Interviewer: The target is an archaeal DUF4406 domain-containing protein: MKSVFLAGSRKFFDDIEKSVLVLKNNNINVATAGKWDNTQEDSLESEKSALLRAFKEIDRSDIVYIYAVEGHIGKTVAMEIAYAYARKKELIALHEIEDFSAQALISKVIDISELVEYCK

The starting nanobody, numbered sequentially, is: QVQLVESGGGLVQAGGSLRLSCAASGRLSDVYATGWFRQAPGKEREFVAVVYSSSGITDYAHSVKGRFTISRDNAKNTVYLQMNSLKPEDTAVYYCAVRVVTDSDSSITYWGQGTQVTVSS

Computed backbone of the complex, before any changes:
Amino acid sequence: MKSVFLAGSRKFFDDIEKSVLVLKNNNINVATAGKWDNTQEDSLESEKSALLRAFKEIDRSDIVYIYAVEGHIGKTVAMEIAYAYARKKELIALHEIEDFSAQALISKVIDISELVEYCK
Amino acid sequence: QVQLVESGGGLVQAGGSLRLSCAASGRLSDVYATGWFRQAPGKEREFVAVVYSSSGITDYAHSVKGRFTISRDNAKNTVYLQMNSLKPEDTAVYYCAVRVVTDSDSSITYWGQGTQVTVSS
């Protein structure tokens, strides 16, 4: 059974949470960057901490799945893709990623239902 | 830029209720979460409740779950915090906050000025 870190822009938070439920309902271990519970002001330190938490969850996962609706990713997701690739994690995306450099690191483009089958 | 105005704070007896309002104005299109936080004297600011913009998914601090309800009125760009069964430990300045996603997938937080809630025994 493969585990998944589900990454994507905060623009897609709602769809990401729905996808987490789909994966969990199919007995797939899934992690995300987490919910808003940090009271600290926006700072370089808080951004660093968030990114390092994502890296830790990536290290614990078999697959990093990029929820790139219409290929959209932000710079933070691009950094997570690069980290995952360096850690030899399987990179799979919802849609072909618009940024050509990020897409070059993706091994498969499949939707959530296909991902469920892939993880079995 | 987003501006936030809280209202509805005040003095209330233990066991009572208050409804806080947070009216938002400015550039709201990239707001993805609106939340309530509070800070009691001598303590760090703490999370109370959040509602996410698209889904309406909500979440609460354990200390308020079952007593507080966050809701929104999209027509008025206003988020509410209904506070029931208030306790003296709920005494704090309550802050509304919004998070906005940037083009780089970072977040920016805008804070209101706060409204005082005092719960007497």

Designer: All structures and effects here come from computational prediction, not measurement.

Interviewer: What does Gly35Asp do in the binder's CDR1?

Designer: It is predicted to destabilize the complex, so we keep the starting design. Neither version docks convincingly, which leaves no dependable contacts to explain why.

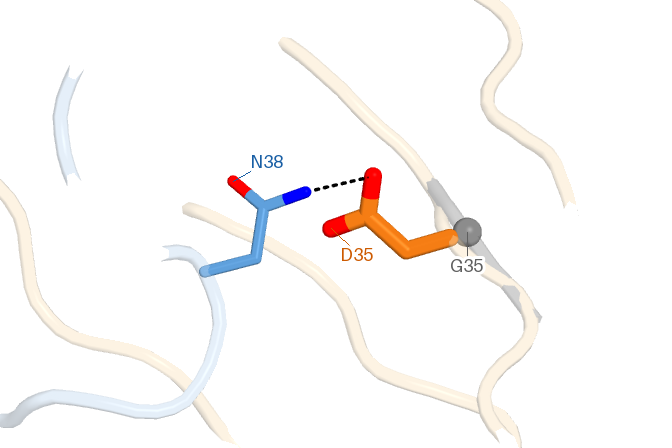
Gly35Asp is overlaid near target Asn38, with the old residue gray, the new orange and the target blue. Dashes in these pictures mark polar contacts in a single prediction; the description keeps to bonds found in a majority of the models.

Interviewer: And Gly35Asn/Ser53Tyr/Asp105Ser/Ile108Met, across all three CDRs?

Designer: The modelled interaction gets weaker, and the mutant is dropped. Its placement is also uncertain, so the cause is unclear.

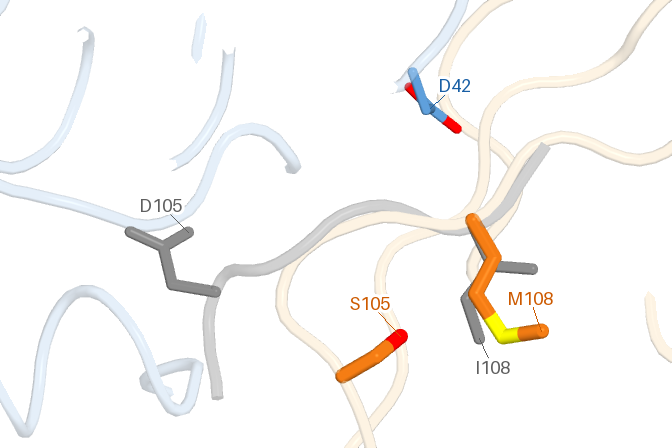
Asp105Ser and Ile108Met are overlaid near target Asp42.

Interviewer: What about Tyr32Trp/Ser54Thr/Ser55Arg/Asp103Thr?

Designer: Predicted stability is essentially unchanged. There is still no reliable binding mode, and the starting design remains the current lead.

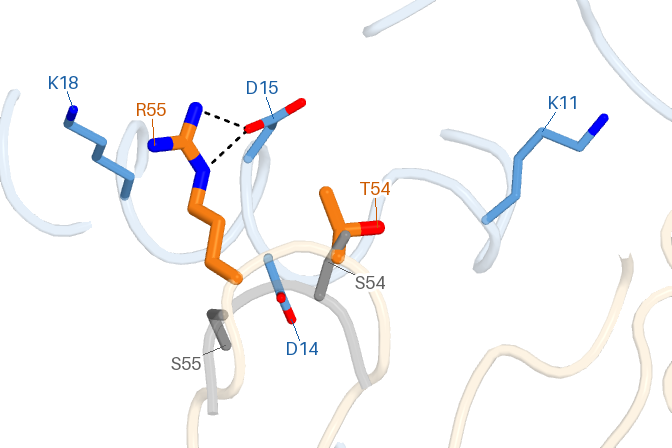
Ser54Thr and Ser55Arg appear with target Lys11, Asp14, Asp15 and Lys18.

Interviewer: How does Tyr52Ser in CDR2 fare?

Designer: The modelled interaction gets much stronger, making this the current lead. The binder now has a well-defined position, with its Ser52 resting against target Phe13 and hydrogen-bonding to target Asp14, both on a helix. Serine offers a hydroxyl close to the backbone, so it probably fits where tyrosine's ring is too bulky.

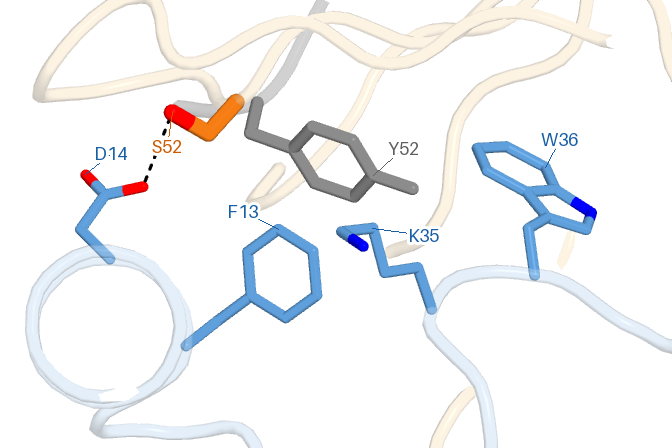
Tyr52Ser is shown with target Phe13, Asp14, Lys35 and Trp36.

Interviewer: What happens with Asp59Ser/Arg99His?

Designer: The pair is predicted to destabilize the complex and is set aside. In CDR2, position 59 loses a faint contact with target Lys35. In CDR3, histidine keeps arginine's contact with target Trp36 and removes a positive charge beside target Arg10. However, binder Ala33 and Ala97 lose their packing against that tryptophan, which may outweigh any relief.

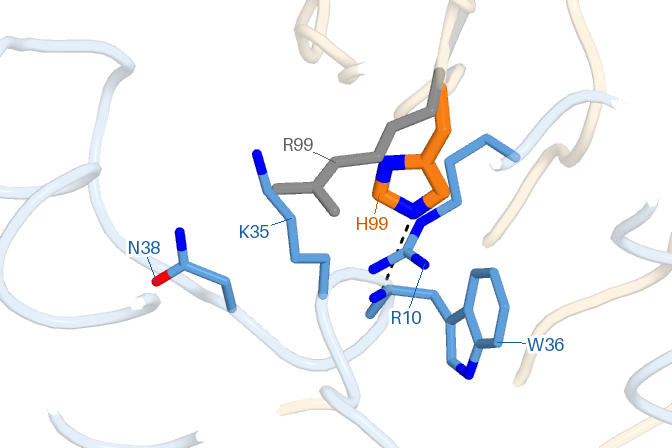
Arg99His appears with target Arg10, Lys35, Trp36 and Asn38.

Interviewer: And Tyr32Asn/Ser52Thr/Arg99Glu/Thr109Val?

Designer: The modelled interaction gets far weaker, and the binder's placement becomes uncertain. In the current lead, which stays, these positions touch target Arg10, Phe13, Asp14, Trp36 and Asp42. With so much altered, no single change can be blamed.

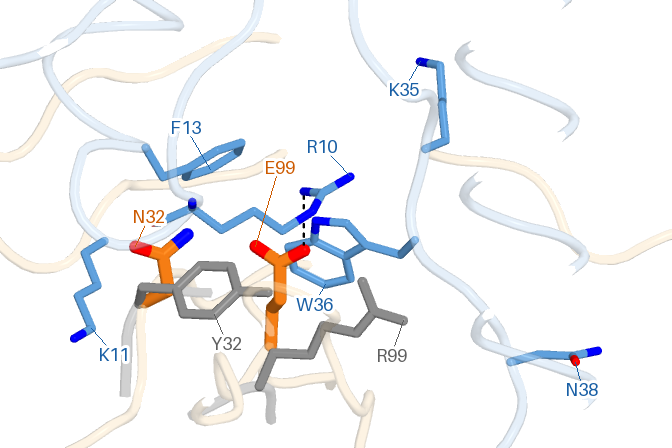
Tyr32Asn and Arg99Glu are shown with target Arg10, Phe13 and Trp36.

Interviewer: What comes of Ser54Arg/Ser106Asn?

Designer: This mutant is predicted to stabilize the complex, and both changes carry forward. In CDR2, position 54 trades a side-chain hydrogen bond to target Asp14 for a salt bridge with target Asp15, while binder Val50 gains contact with target Lys35. Position 106 has no consistent contact either way, so arginine's match to the acidic patch is the likelier explanation, though it isn't isolated.

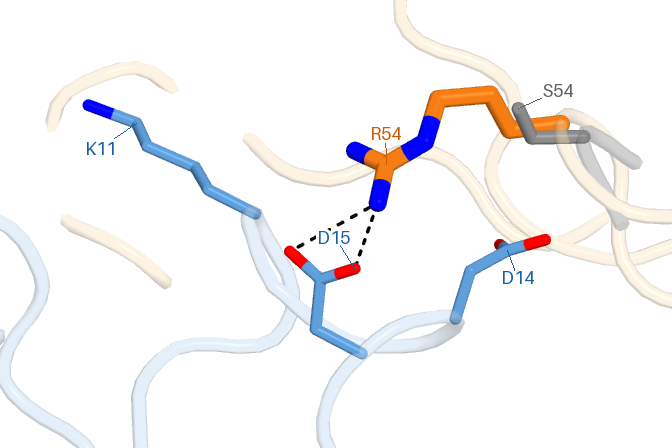
Ser54Arg is drawn with target Lys11, Asp14 and Asp15.

Interviewer: How about Ser55Asp/Ser104Glu?

Designer: The modelled interaction strengthens, and this becomes the current lead. Binder Ser55 hydrogen-bonds to target Asp14 and Lys18, whereas aspartate forms a salt bridge with that lysine, perhaps enough to offset sitting near Asp14's negative charge. Binder Ile57 also gains packing against target Asp14. Position 104 loses a glancing contact with target Lys75, and its contribution is unclear.

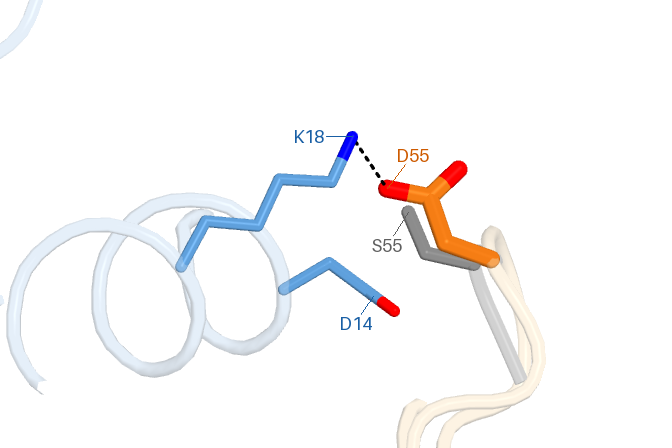
Ser55Asp appears with target Asp14 and Lys18.

Interviewer: What does Ala33Val/Ser53Arg/Ala97Gly/Val101Ala do?

Designer: It is predicted to stabilize the complex, so all four are kept. Position 33 still lies against target Phe13 and Trp36, where valine may fill more space, while Gly97 only grazes the tryptophan. Binder Arg53 has no lasting contact, and Ala101 retains packing against target Arg10 and Lys11. Elsewhere in CDR3, Asp103 gains a salt bridge with target Lys11, and Glu104 hydrogen-bonds to the backbone of target Lys75. The credit belongs to the set.

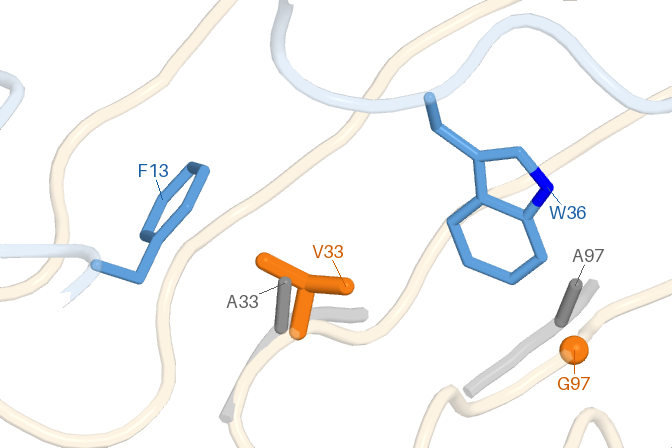
Ala33Val and Ala97Gly are shown with target Phe13 and Trp36.

Interviewer: And Tyr32Asn/Asp105Asn?

Designer: That is predicted to destabilize the complex severely, leaving no trustworthy arrangement, so neither is kept. In the current lead, Tyr32 hydrogen-bonds to target Arg10 and lies against it and Phe13. Binder Asp105 hydrogen-bonds to target Ser9 and the backbone of Gly74 and Val77. Backbone amides often suit a carboxylate better than a neutral side chain, so either loss could matter.

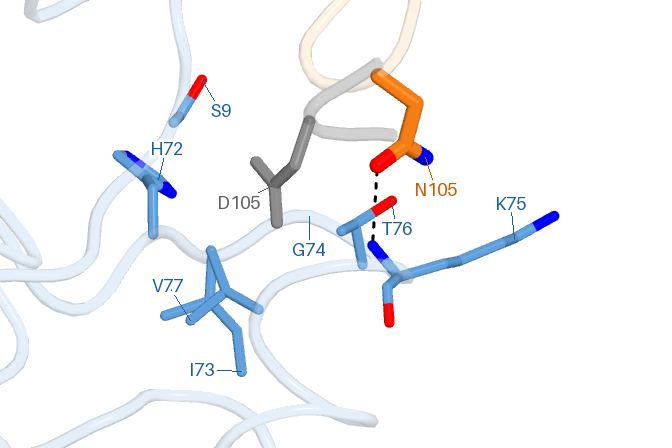
Asp105Asn appears with target Ser9 and His72 through Val77.

Interviewer: What about Val50Tyr/Arg54His in CDR2?

Designer: The modelled interaction weakens sharply, and the current lead stands. Position 50 switches from target Lys35 to Phe13 and Trp36, and histidine lacks arginine's salt bridge with target Asp15. CDR3 also loses contacts with target Lys11 and Lys75, suggesting that the larger ring may shift the binder.

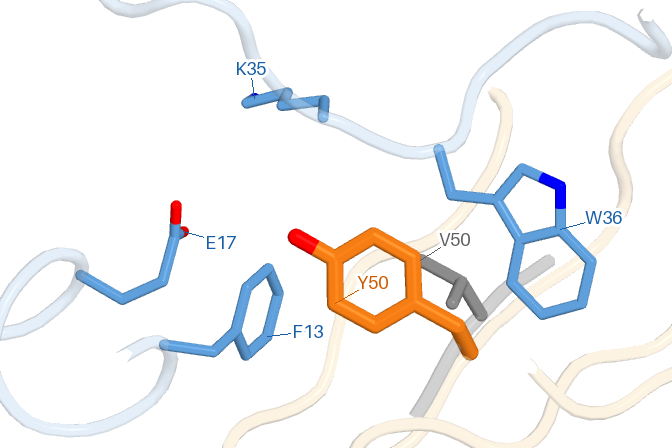
Val50Tyr is drawn with target Phe13, Glu17, Lys35 and Trp36.

Interviewer: How does Tyr32Lys/Ser107Gly fare?

Designer: A large destabilization is predicted, so it is dropped. Lysine touches target Lys11 but gives up tyrosine's contacts with target Arg10 and Phe13, and its charge probably suits this basic patch poorly. Glycine loses a marginal contact with target Asp42 and may loosen CDR3.

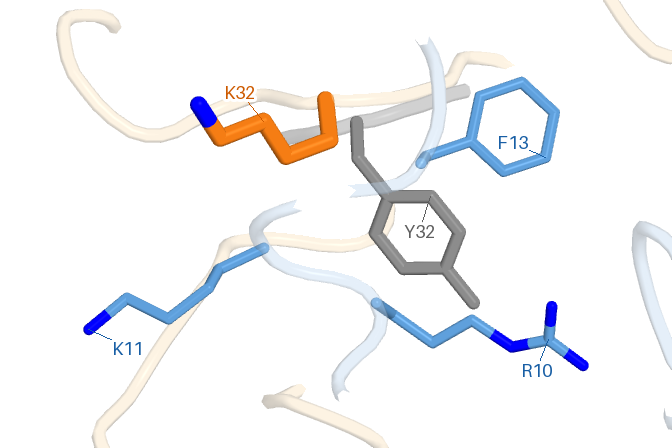
Tyr32Lys appears with target Arg10, Lys11 and Phe13.

Interviewer: And Tyr32Glu/Ala101Trp?

Designer: The modelled interaction gets much weaker, with no reliable docking, and we keep the current lead. Glutamate could complement target Arg10, but offers no ring for target Phe13. Tryptophan may also crowd the spot where alanine meets target Arg10 and Lys11.

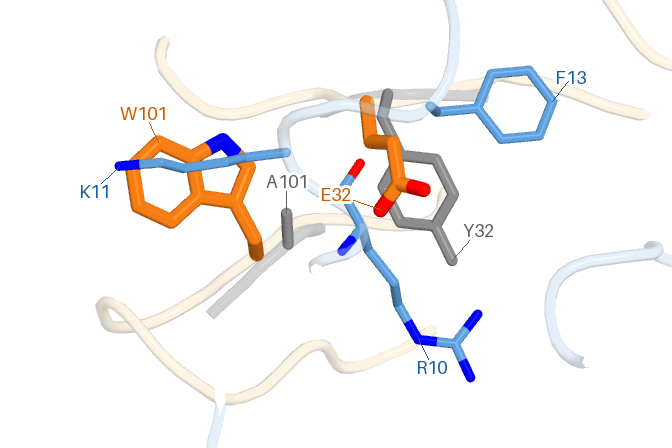
Tyr32Glu and Ala101Trp are shown with target Arg10, Lys11 and Phe13.

Interviewer: What does Ile57Lys do in CDR2?

Designer: It is predicted to destabilize the complex, so isoleucine stays. Packing against target Asp14 gives way to light contacts with target Lys18 and Leu21, and binder Asp55 stops packing against Lys18. A compact, branched side chain seems to fit this helix better than a flexible, positive one.

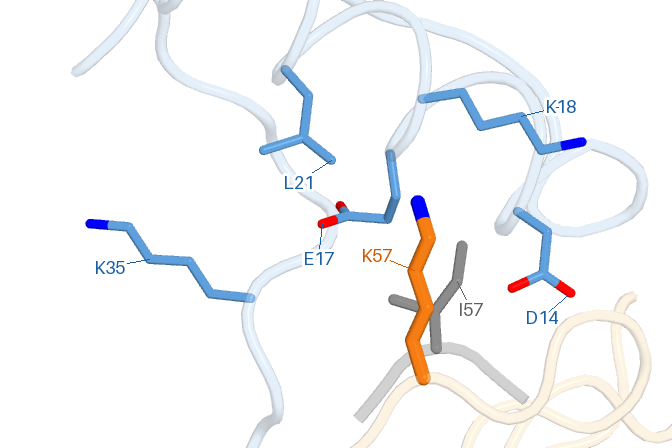
Ile57Lys is drawn with target Asp14, Lys18 and Leu21.

Interviewer: What comes of Tyr32Gln/Gly35Ser/Asp103Lys/Asn106Val?

Designer: The modelled interaction is far weaker, and the mutant is discarded. Its position is unresolved, but it removes the binder's Tyr32 ring and reverses the charge that pairs with target Lys11, both plausible costs. Binder Gly35 and Asn106 only brush the target in the current lead.

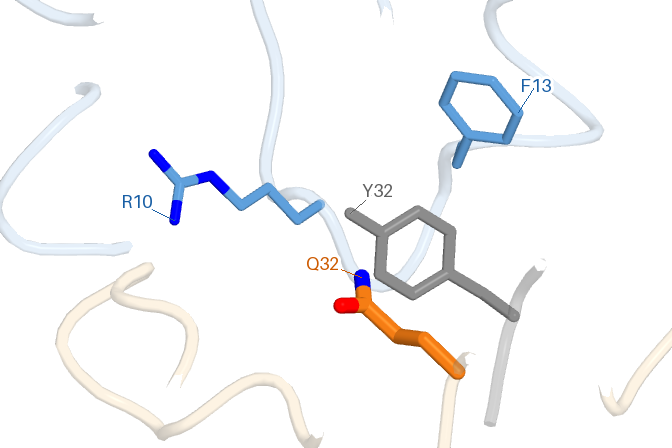
Tyr32Gln appears with target Arg10 and Phe13.

Interviewer: How about Arg99Lys in CDR3?

Designer: This change is predicted to stabilize the complex and joins the current lead. Lysine keeps the packing against target Trp36, adds a hydrogen bond to target Asn38 and avoids arginine's close approach to target Arg10. The histidine mutant also avoids that repulsion yet fares worse, albeit with a second change, so lysine's reach and hydrogen bond may matter too.

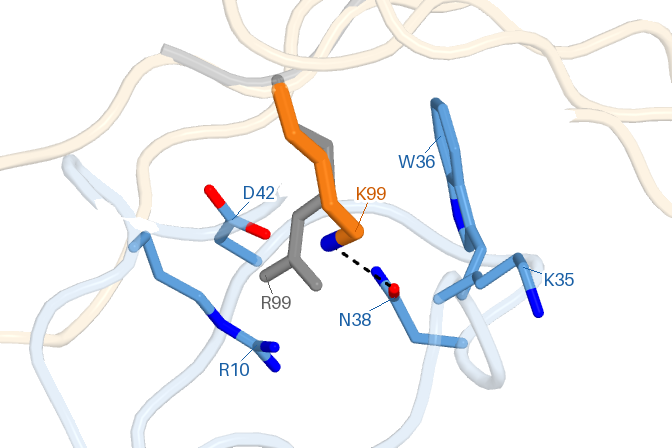
Arg99Lys is shown with target Arg10, Trp36 and Asn38.

Interviewer: And Tyr32Gln/Arg54Thr?

Designer: The pair is predicted to destabilize the complex greatly and isn't kept. No clear binding mode remains, possibly because the binder loses both its ring against target Arg10 and Phe13 and its charge opposite target Asp15.

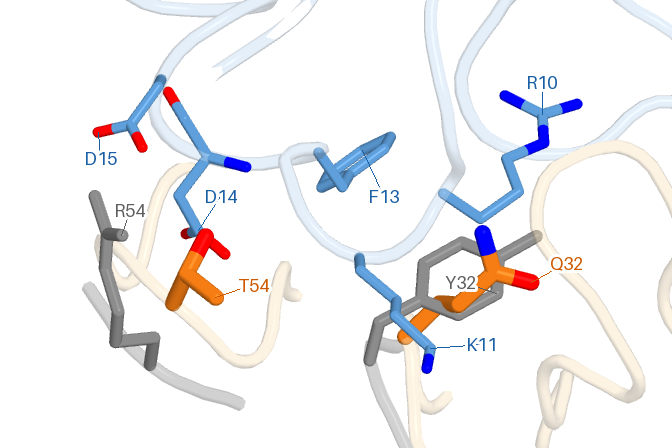
Tyr32Gln and Arg54Thr are overlaid near target Arg10, Phe13, Asp14 and Asp15.

Interviewer: What happens with Asp103Glu in CDR3?

Designer: The modelled interaction holds about steady, so aspartate stays. Both acids form a salt bridge with target Lys11, suggesting that charge matters more than length here.

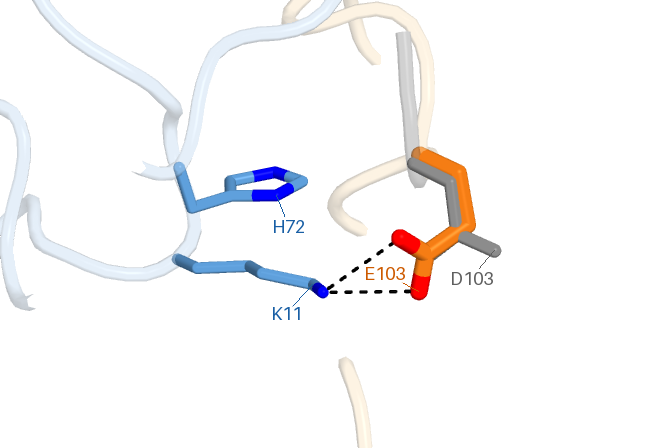
Asp103Glu appears with target Lys11 and His72.

Interviewer: Which design is best overall?

Designer: The one carrying Ala33Val/Tyr52Ser/Ser53Arg/Ser54Arg/Ser55Asp/Ala97Gly/Arg99Lys/Val101Ala/Ser104Glu/Ser106Asn, whose modelled interaction is far stronger than the starting design's: QVQLVESGGGLVQAGGSLRLSCAASGRLSDVYVTGWFRQAPGKEREFVAVVSRRDGITDYAHSVKGRFTISRDNAKNTVYLQMNSLKPEDTAVYYCGVKVATDEDNSITYWGQGTQVTVSS

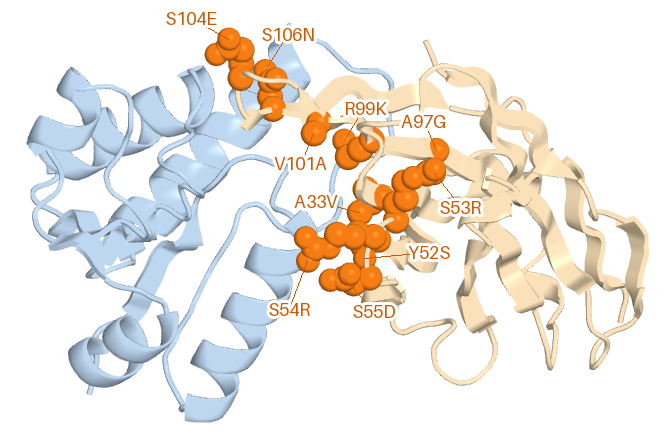
The whole complex shows the target in pale blue and the binder in pale orange, with changed side chains as orange spheres.

Interviewer: What does this target want from a binder?

Designer: The predictions favor a small hydroxyl at binder position 52, beside target Phe13 and Asp14, lysine at 99 for target Trp36 and Asn38, and isoleucine over lysine at 57. Single changes support those choices.

Contacts and combined changes suggest the rest. Binder Tyr32 supplies a ring for target Arg10 and Phe13, while binder Val33, Thr109 and framework Phe37 and Trp111 surround target Trp36. Charges pair locally: binder Arg54 with target Asp15, Asp55 with target Lys18, and either acid at 103 with target Lys11. Binder Glu104 and Asp105 hydrogen-bond to the target backbone from Gly74 to Val77.

The predictions disfavor tyrosine at 52 and, less certainly, large rings at 50 or 101, non-aromatic residues at 32, and changes that break those salt bridges.